Antibody side chains against an anti-sigma-factor antagonist

A site that mixes exposed hydrocarbon, polar backbone and acidic side chains poses a chemical problem: a binder must cover the greasy parts while replacing the hydrogen bonds that polar groups give up with water. Here the site belonged to an anti-sigma-factor antagonist from Actinomycetes, and the binder was an antibody Fv.

Target: MNSTPSPREPRPRALPDCALLTLPPEIDLGNADDLLAMVVRTLAVEAEYPQVVVLDLTATDFMDSQGVRFVSTLRTRLPATTELRLATAPHGLVARVLRLSGLRRDVPVYDDLLEAVAGRSYVVG

Starting Fv: VH: EVQLVESGGGLVQPDGSLRLSCAVSGYSITFNYGWNWIRQTPGKGLEWVASVNFQGSTSYNPSVKGRITISRDGSKNTFYLQMNSLRAEDTAVYYCAKSFKVSRLTFFDVWGQGTLVTVSS VL: DIQLTQSPSSLSASVGDRVTITCRASKSLSVSKHNSLNWYQQKPGRAPKLLIYAASYLQSGVPSRFSGSGSGTDFTLTISSLQPEDFATYYCQQGYSSPLTFGQGTKVEIK

The predicted pose of the binder on its target:
């Protein structure tokens, strides 16, 4: 590597890591457990967990109580140093389910994927 | 941390062939994102060459259509650029890069270090 | 193909200066409430590094002295107080349609 950083010098990391996970159109009893296993396996590929995980639900049209449990269980399995964020389509069923479930108290929910990735550090110039 | 490392560059004769490899660590190339080749020359600057996304769908710059094939191997977490019928104008540093795409919004957030391809006369 | 024209091609500046670089697209890059124009920094012998995506979103780990603005066809990258590590070449890139294209670059040099 022609640019190994000098020890102790601050350098831009490629991080904070944001792992973006695109979820299927429906999340229910039929797939929630398999989806959780797949997500956990995907994140375990890294030597350390990213600082942020974004679940992209913007193309998810349906989510029931099993989908809510998938999110809460994932939050519990992630280390405390990893922030879980959700992105949904605005005004859709999934956004409503998340609002009514109370998950929004513990997991930030965005109605725009780029806003979720940015984590509200965006400033309109 | 997602990292991309190119290999396979070198000197090749005109009309020859070369295969570049991009090894990806820290993320599965079949789970999300786009996986791209971008090349750079002093004369043409930065030029996007080709992409393959997590679902296996491919896209090519028309300037290289018919001579270049992008492919991937999920079991090795590696994607490739096969270049045929090489010409002097294909001499460039070739980067692999990860892209984030939603709708008509595409940007390259992680890049490899580059590998030099030289097509000699 | 969407052409991107950067201005200026090069500039000289001192540490502490405010620097602005413009990028003009041959077609509108508007997509809903976003704009598909990105900015990269490249130092000699290194790969490009993403600074700004979707015109005005700051990439994680990029210093807050970098900002992006603009919409439609006209975009600006601003460095509010130039630092020694900011002397580099800057590229805009459109992500709106294939083939994805880059501007010709703007070299920022020490005065």
């Amino acid at each position: 590597m022609n640019s190994t950083p000098s020890p102790r010098e601050p350098r831009p990391r490629a991080l904070p890591d944001c792992a973006l996970l695109t979820l299927p159109p429906e999340i229910d009893l039929g797939n929630a457990d398999d989806l959780l296993a797949m997500v956990v396996r995907t994140l375990a590929v890294e030597a350390e967990y990213p600082q942020v995980v974004v679940l992209d639900l913007t193309a998810t049209d349906f989510m029931d109580s099993q989908g809510v449990r998938f999110v809460s269980t994932l939050r519990t399995r992630l280390p405390a140093t990893t922030e879980l964020r959700l992105a949904t389509a605005p005004h859709g069923l999934v956004a409503r389910v998340l609002r009514l479930s109370g998950l929004r108290r513990d997991v930030p929910v965005y109605d725009d994927l780029l806003e979720a990735v940015a984590g509200r550090s965006y400033v309109v110039g | 941390e997602v990292q991309l490392v190119e290999s396979g560059g070198g000197l090749v004769q005109p009309d020859g062939s070369l295969r570049l490899s991009c090894a990806v660590s820290g993320y599965s190339i079949t789970f999300n994102y786009g996986w791209n080749w971008i090349r750079q020359t002093p004369g043409k600057g930065l030029e996007w060459v080709a992409s393959v996304n997590f679902q296996g769908s491919t896209s090519y710059n028309p300037s290289v259509k018919g001579r270049i094939t992008i492919s991937r191997d999920g079991s090795k977490n590696t994607f490739y650029l096969q270049m045929n019928s090489l010409r002097a104008e294909d001499t460039a540093v070739y980067y692999c890069a990860k892209s984030f795409k939603v709708s008509r919004l595409t940007f390259f957030d992680v890049w490899g270090q580059g590998t030099l391809v030289t097509v000699s006369s | 193909d969407i052409q991107l024209t950067q201005s200026p091609s090069s500039l000289s500046a001192s540490v502490g200066d405010r620097v602005t670089i413009t990028c003009r697209a041959s077609k509108s890059l508007s997509v809903s409430k976003h704009n598909s124009l990105n900015w990269y920094q490249q130092k000699p012998g290194r790969a490009p590094k993403l600074l700004i995506y979707a015109a005005s979103y700051l990439q994680s780990g990029v210093p807050s002295r970098f900002s992006g603005s603009g919409s439609g066809t006209d975009f600006t990258l601003t460095i509010s107080s130039l630092q020694p590590e900011d002397f580099a070449t800057y590229y805009c890139q459109q992500g709106y349609s294939s083939p994805l294209t880059f501007g010709q670059g703007t070299k920022v040099e020490i005065k």

All structures and binding outcomes were computed, with none measured. Numbering runs sequentially along each chain, without a standard antibody scheme. Binder residues are marked heavy or light, and each mutant was compared with the template, the best design up to that point.

1. The predicted effect of heavy L105G on binding was unfavorable. Heavy Leu105, in CDR-H3, had only grazed target Leu114, and the mutant could not be placed reliably, leaving its contacts unknown. Glycine removes the side chain and loosens the backbone, so the loop may have lost shape as well as nonpolar surface. The leucine stayed.

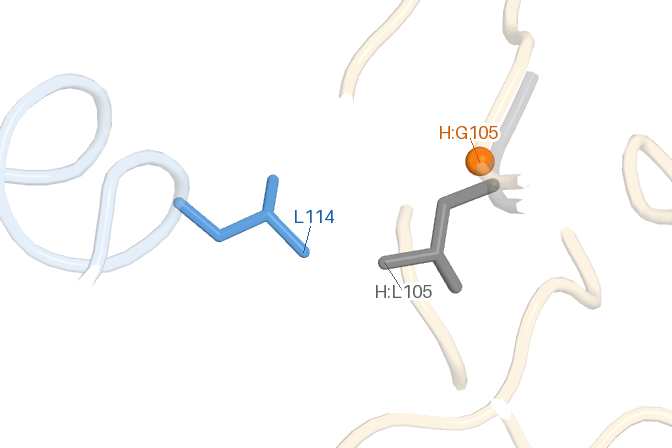
Heavy L105G beside target Leu114, with the old side chain gray, the new one orange and target residues blue. The close-ups each come from a single predicted structure, whose polar contacts are dashed; the text goes by what most predictions agree on, which may be fewer bonds.

2. The light S60K mutant was expected to bind about as avidly as the template. Light Ser60, in CDR-L2, had rested against target Pro16, whereas the lysine found no lasting partner. That small contact seemed dispensable, and the change was not adopted.

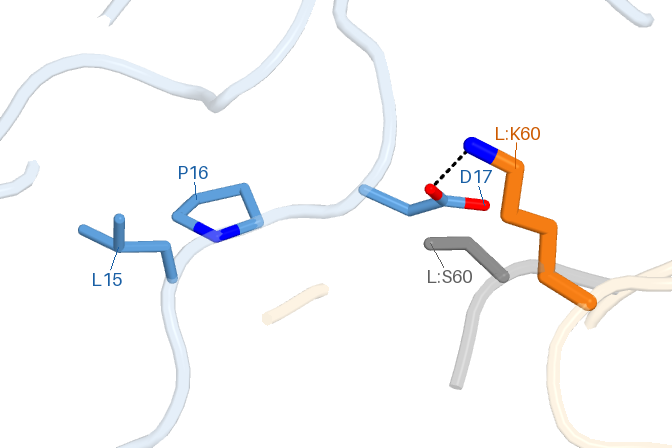
Light S60K near target Leu15, Pro16 and Asp17.

3. Next to the template, light Y57I was predicted to bind worse. Light Tyr57, in CDR-L2, had lain against target Leu114, Glu115 and Ala118 and hydrogen-bonded to Glu115. No dependable pose emerged for the mutant. Isoleucine has neither a flat ring nor a hydroxyl, so it probably could not serve this partly greasy, partly acidic helix. Tyrosine was retained.

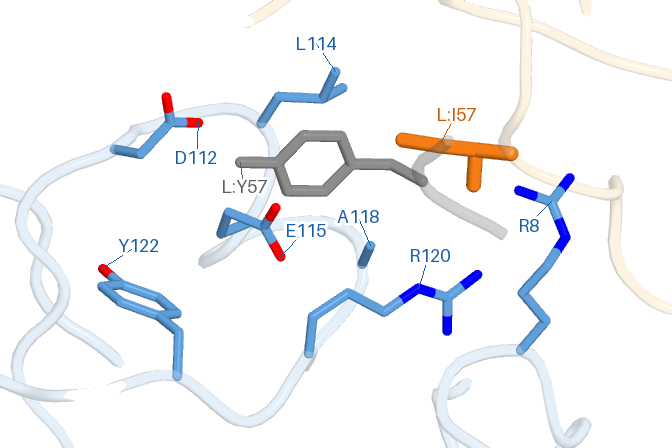
Light Y57I with surrounding target residues, including Leu114, Glu115 and Ala118.

4. Versus the template, heavy F100S bound worse in the prediction. Heavy Phe100, in CDR-H3, had covered target Leu20, Leu113 and Val117, a hydrophobic patch spanning a strand and a helix. The mutant's placement was uncertain, but a small polar serine would presumably cover that patch poorly. The change was dropped.

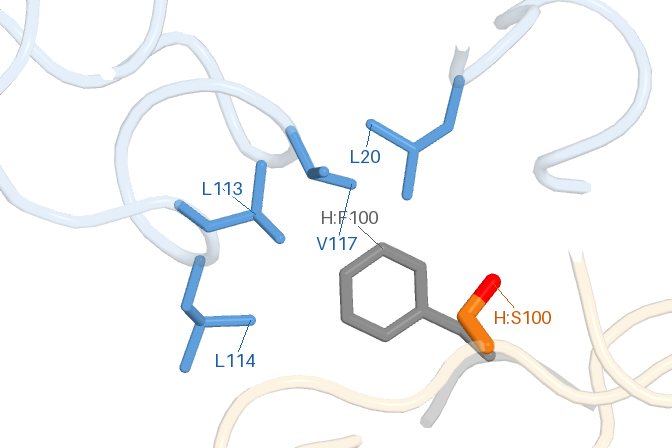
Heavy F100S facing target Leu20, Leu113, Leu114 and Val117.

5. With light S56Y, the Fv appeared to bind about as tightly in the model. Neither side chain at this CDR-L2 position touched the target consistently, although the pose moved. Heavy Phe107 and light Tyr53 reached target Leu15, and light Lys33 formed a salt bridge with target Glu115. Meanwhile, heavy Phe100 left target Leu113, and light Tyr57 stopped packing on Glu115. Gains and losses may have cancelled, and the template stood.

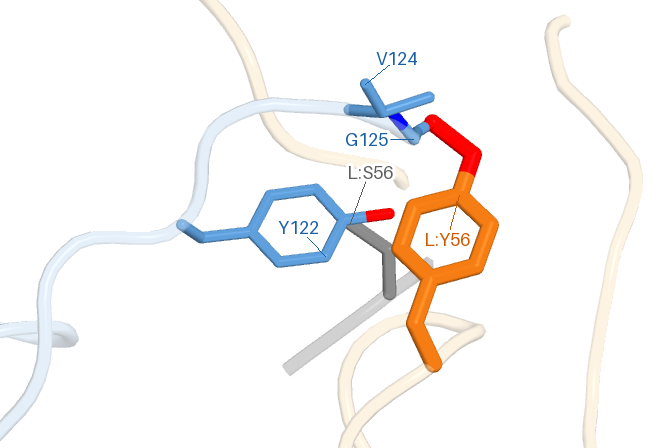
Light S56Y with target Tyr122, Val124 and Gly125.

6. For this binder, heavy Y33W was predicted to help binding. Heavy Tyr33, in CDR-H1, had packed against target Leu20 and hydrogen-bonded to its backbone. Tryptophan bonded to the backbone of target Cys18 instead and covered both residues, its broad ring and NH donor plausibly suiting an exposed strand edge. In the shifted pose, heavy Tyr27 also bonded to the Cys18 backbone, heavy Phe31 reached target Ala19 and Glu46, and heavy Phe100 left Leu20 and target Leu113. This mutant became the template.

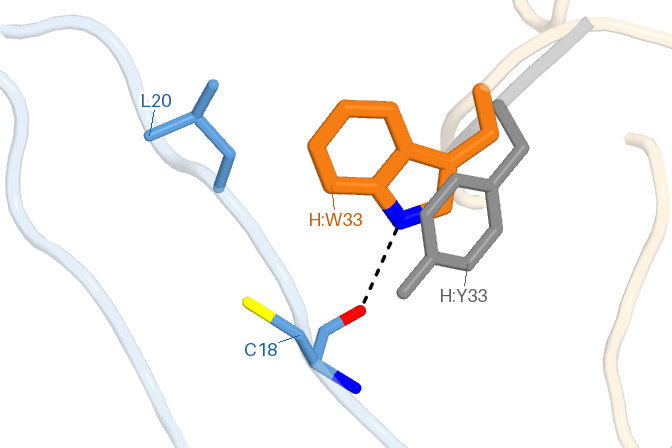
Heavy Y33W at target Cys18 and Leu20, with the old binder laid onto the new pose.

7. Heavy S28N had an unfavorable computed effect on binding. Heavy Ser28, in CDR-H1, had brushed target Glu46, while asparagine brushed target Val45. Packing was lost between heavy Phe31 and Glu46, heavy Phe100 and target Cys18, and heavy Leu105 and target Leu114. The larger side chain may have unsettled the loop's fit, and serine was kept.

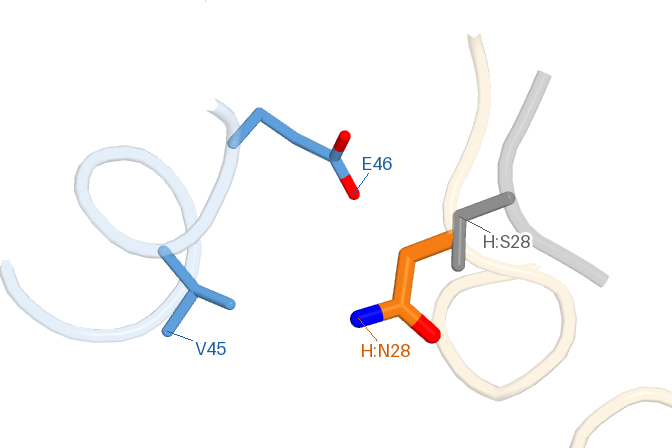
Heavy S28N near target Val45 and Glu46.

8. The heavy F100D mutant was expected to bind far less avidly than the template. Heavy Phe100 now lay against target Cys18 and Val117, and the mutant gave no trustworthy pose. Stripping water from a carboxylate beside nonpolar groups is costly, which could explain a larger penalty than serine had paid in the earlier template. The change was discarded.

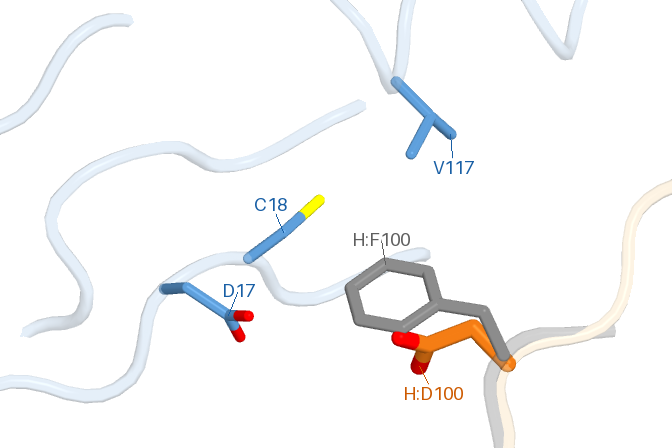
Heavy F100D near target Asp17, Cys18 and Val117, with the mutant laid onto the earlier design's pose.

9. Compared with the template, heavy F100I was modelled as binding better. Isoleucine gave up the ring's packing on target Cys18 and Val117 and made no persistent contact of its own, so the contacts did not explain the gain. Together with serine and aspartate, it suggested that the position needed nonpolar character but no aromatic ring. The change was carried forward.

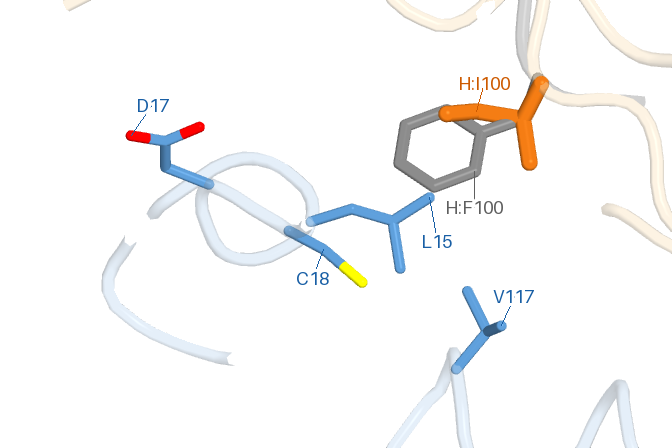
Heavy F100I with target Leu15, Asp17, Cys18 and Val117.

10. Against the template, heavy S28T was predicted to bind worse. Threonine, like serine, only skimmed target Glu46, but the pose shifted. Light Lys33 lost its salt bridge to target Glu115, and light Tyr53 and Tyr57 came off target Ala118. Both replacements tried here were bulkier than serine, hinting at limited room in the loop. Serine remained.

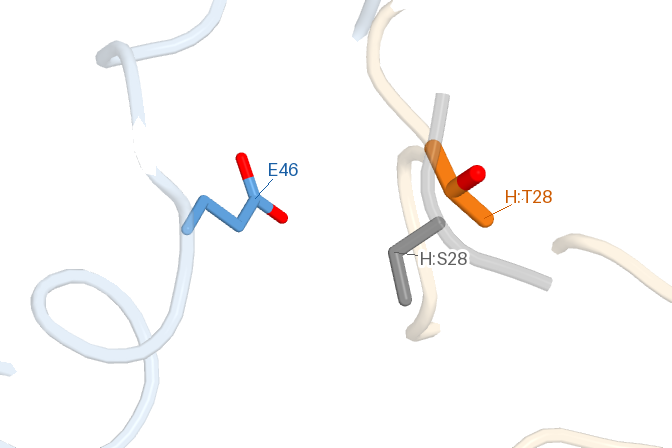
Heavy S28T beside target Glu46.

11. With heavy Y27E, the Fv appeared to bind less tightly in the computation. Heavy Tyr27, in CDR-H1, had hydrogen-bonded to the backbone of target Cys18, whereas glutamate held no stable contact. Heavy Asn32 gained packing on target Ala19, and light Tyr57 lost target Ala118. A shorter, charged side chain unable to donate a hydrogen bond was probably a poor match for the strand. The template was unchanged.

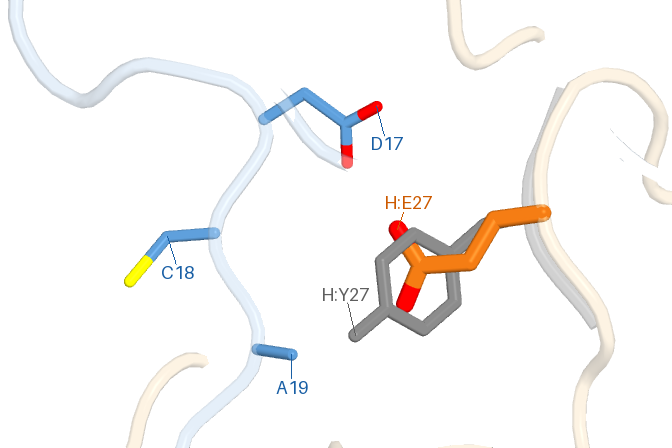
Heavy Y27E near target Asp17, Cys18 and Ala19.

12. Light H34R was predicted to hinder binding severely. Light His34, in CDR-L1, had hydrogen-bonded to target Asp112 and packed against it and target Leu114. Arginine formed a salt bridge with Asp112 and kept Leu114, but the packing on Asp112 disappeared, as did the bridge from light Lys33 to target Glu115. The compact ring may have fitted better than a long cation beside a lysine, although the contacts hardly accounted for so large a loss. Histidine stayed.

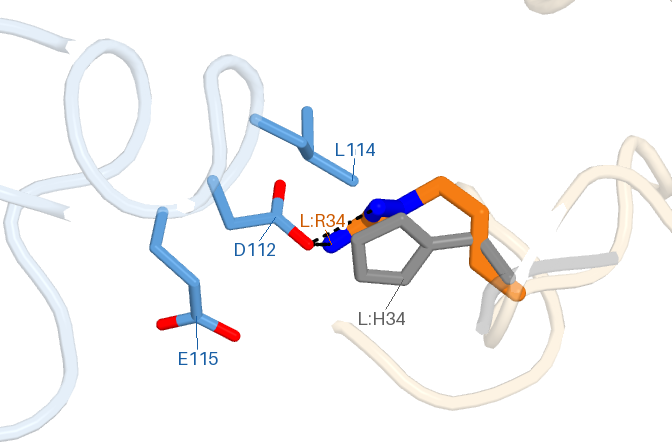
Light H34R with target Asp112, Leu114 and Glu115.

13. The predicted effect of heavy F31L was favorable. Heavy Phe31, in CDR-H1, had touched target Ala19, Leu43, Glu46 and Pro50, while leucine touched Ala19 and target Thr42. Heavy Val2 gained target Pro16, heavy Ser28 settled against Glu46, and light Ser60 reached target Pro12. The smaller side chain perhaps let its neighbors approach, outweighing the loss of the light Lys33 bridge to target Glu115 and of light Tyr57 packing on target Ala118. This mutant became the template.

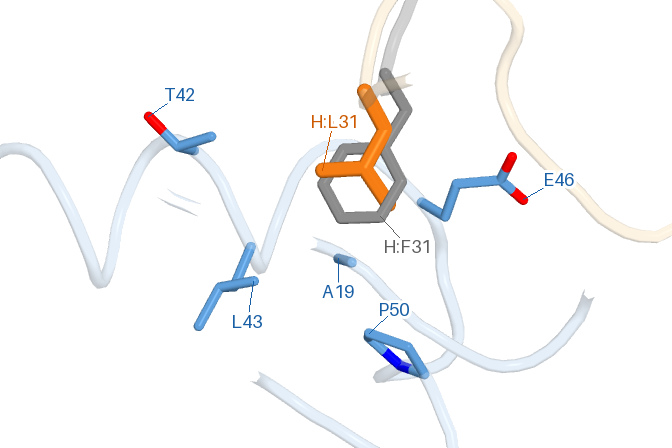
Heavy F31L among target Ala19, Thr42, Leu43, Glu46 and Pro50.

14. The heavy W33Y mutant was expected to bind far less avidly than the template. Tyrosine hydrogen-bonded to the backbones of target Cys18 and Leu20 but lacked tryptophan's packing on Cys18. The pose slid: heavy Tyr27 moved its bond from Cys18 to Leu20 and met target Ala19, heavy Leu31 reached target Leu21, and heavy Val2 and Ser28 lost target Pro16 and Glu46, respectively. The larger ring apparently set the loop's position along the strand, and it was kept.

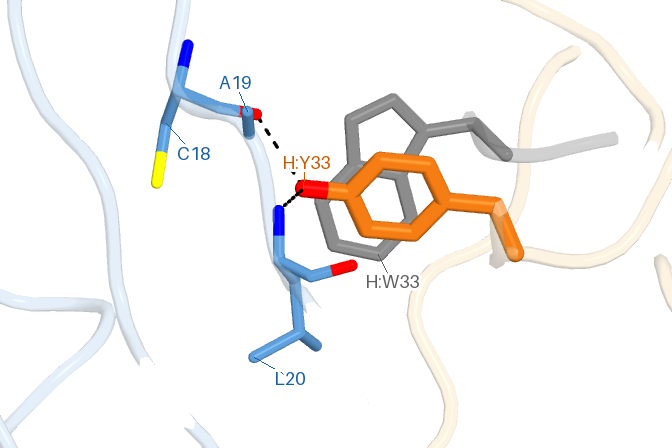
Heavy W33Y along target Cys18, Ala19 and Leu20.

The best design overall combined heavy Y33W, F100I and F31L. It was predicted to bind far better than the starting Fv, with moderate confidence in the modelled interface.

Final Fv: VH: EVQLVESGGGLVQPDGSLRLSCAVSGYSITLNWGWNWIRQTPGKGLEWVASVNFQGSTSYNPSVKGRITISRDGSKNTFYLQMNSLRAEDTAVYYCAKSIKVSRLTFFDVWGQGTLVTVSS VL: DIQLTQSPSSLSASVGDRVTITCRASKSLSVSKHNSLNWYQQKPGRAPKLLIYAASYLQSGVPSRFSGSGSGTDFTLTISSLQPEDFATYYCQQGYSSPLTFGQGTKVEIK

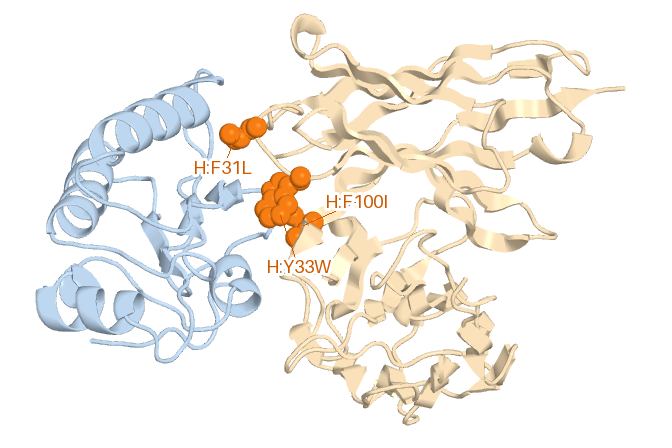
The final complex, with the target pale blue, the binder pale orange and the side chains that differ from the start as orange spheres.

Along the target strand from Cys18 to Leu20, the predictions favored backbone hydrogen bonds backed by packing, supplied by heavy Tyr27, Trp33 and the untested Asn32. They preferred leucine to phenylalanine at heavy 31 and small serine at heavy 28. In CDR-H3 they favored aliphatic side chains: heavy Ile100, which met target Leu15 in the final model, and heavy Leu105, against target Leu114. Around target Asp112, Leu114 and Glu115, they favored rings that both pack and hydrogen-bond, namely light His34 and Tyr57. Light 56 and 60 were indifferent to the changes tried. The predictions argued against polar or acidic residues at heavy 100, glutamate at heavy 27, extra bulk at heavy 28, tyrosine at heavy 33, glycine at heavy 105, isoleucine at light 57, and arginine at light 34, despite its salt bridge.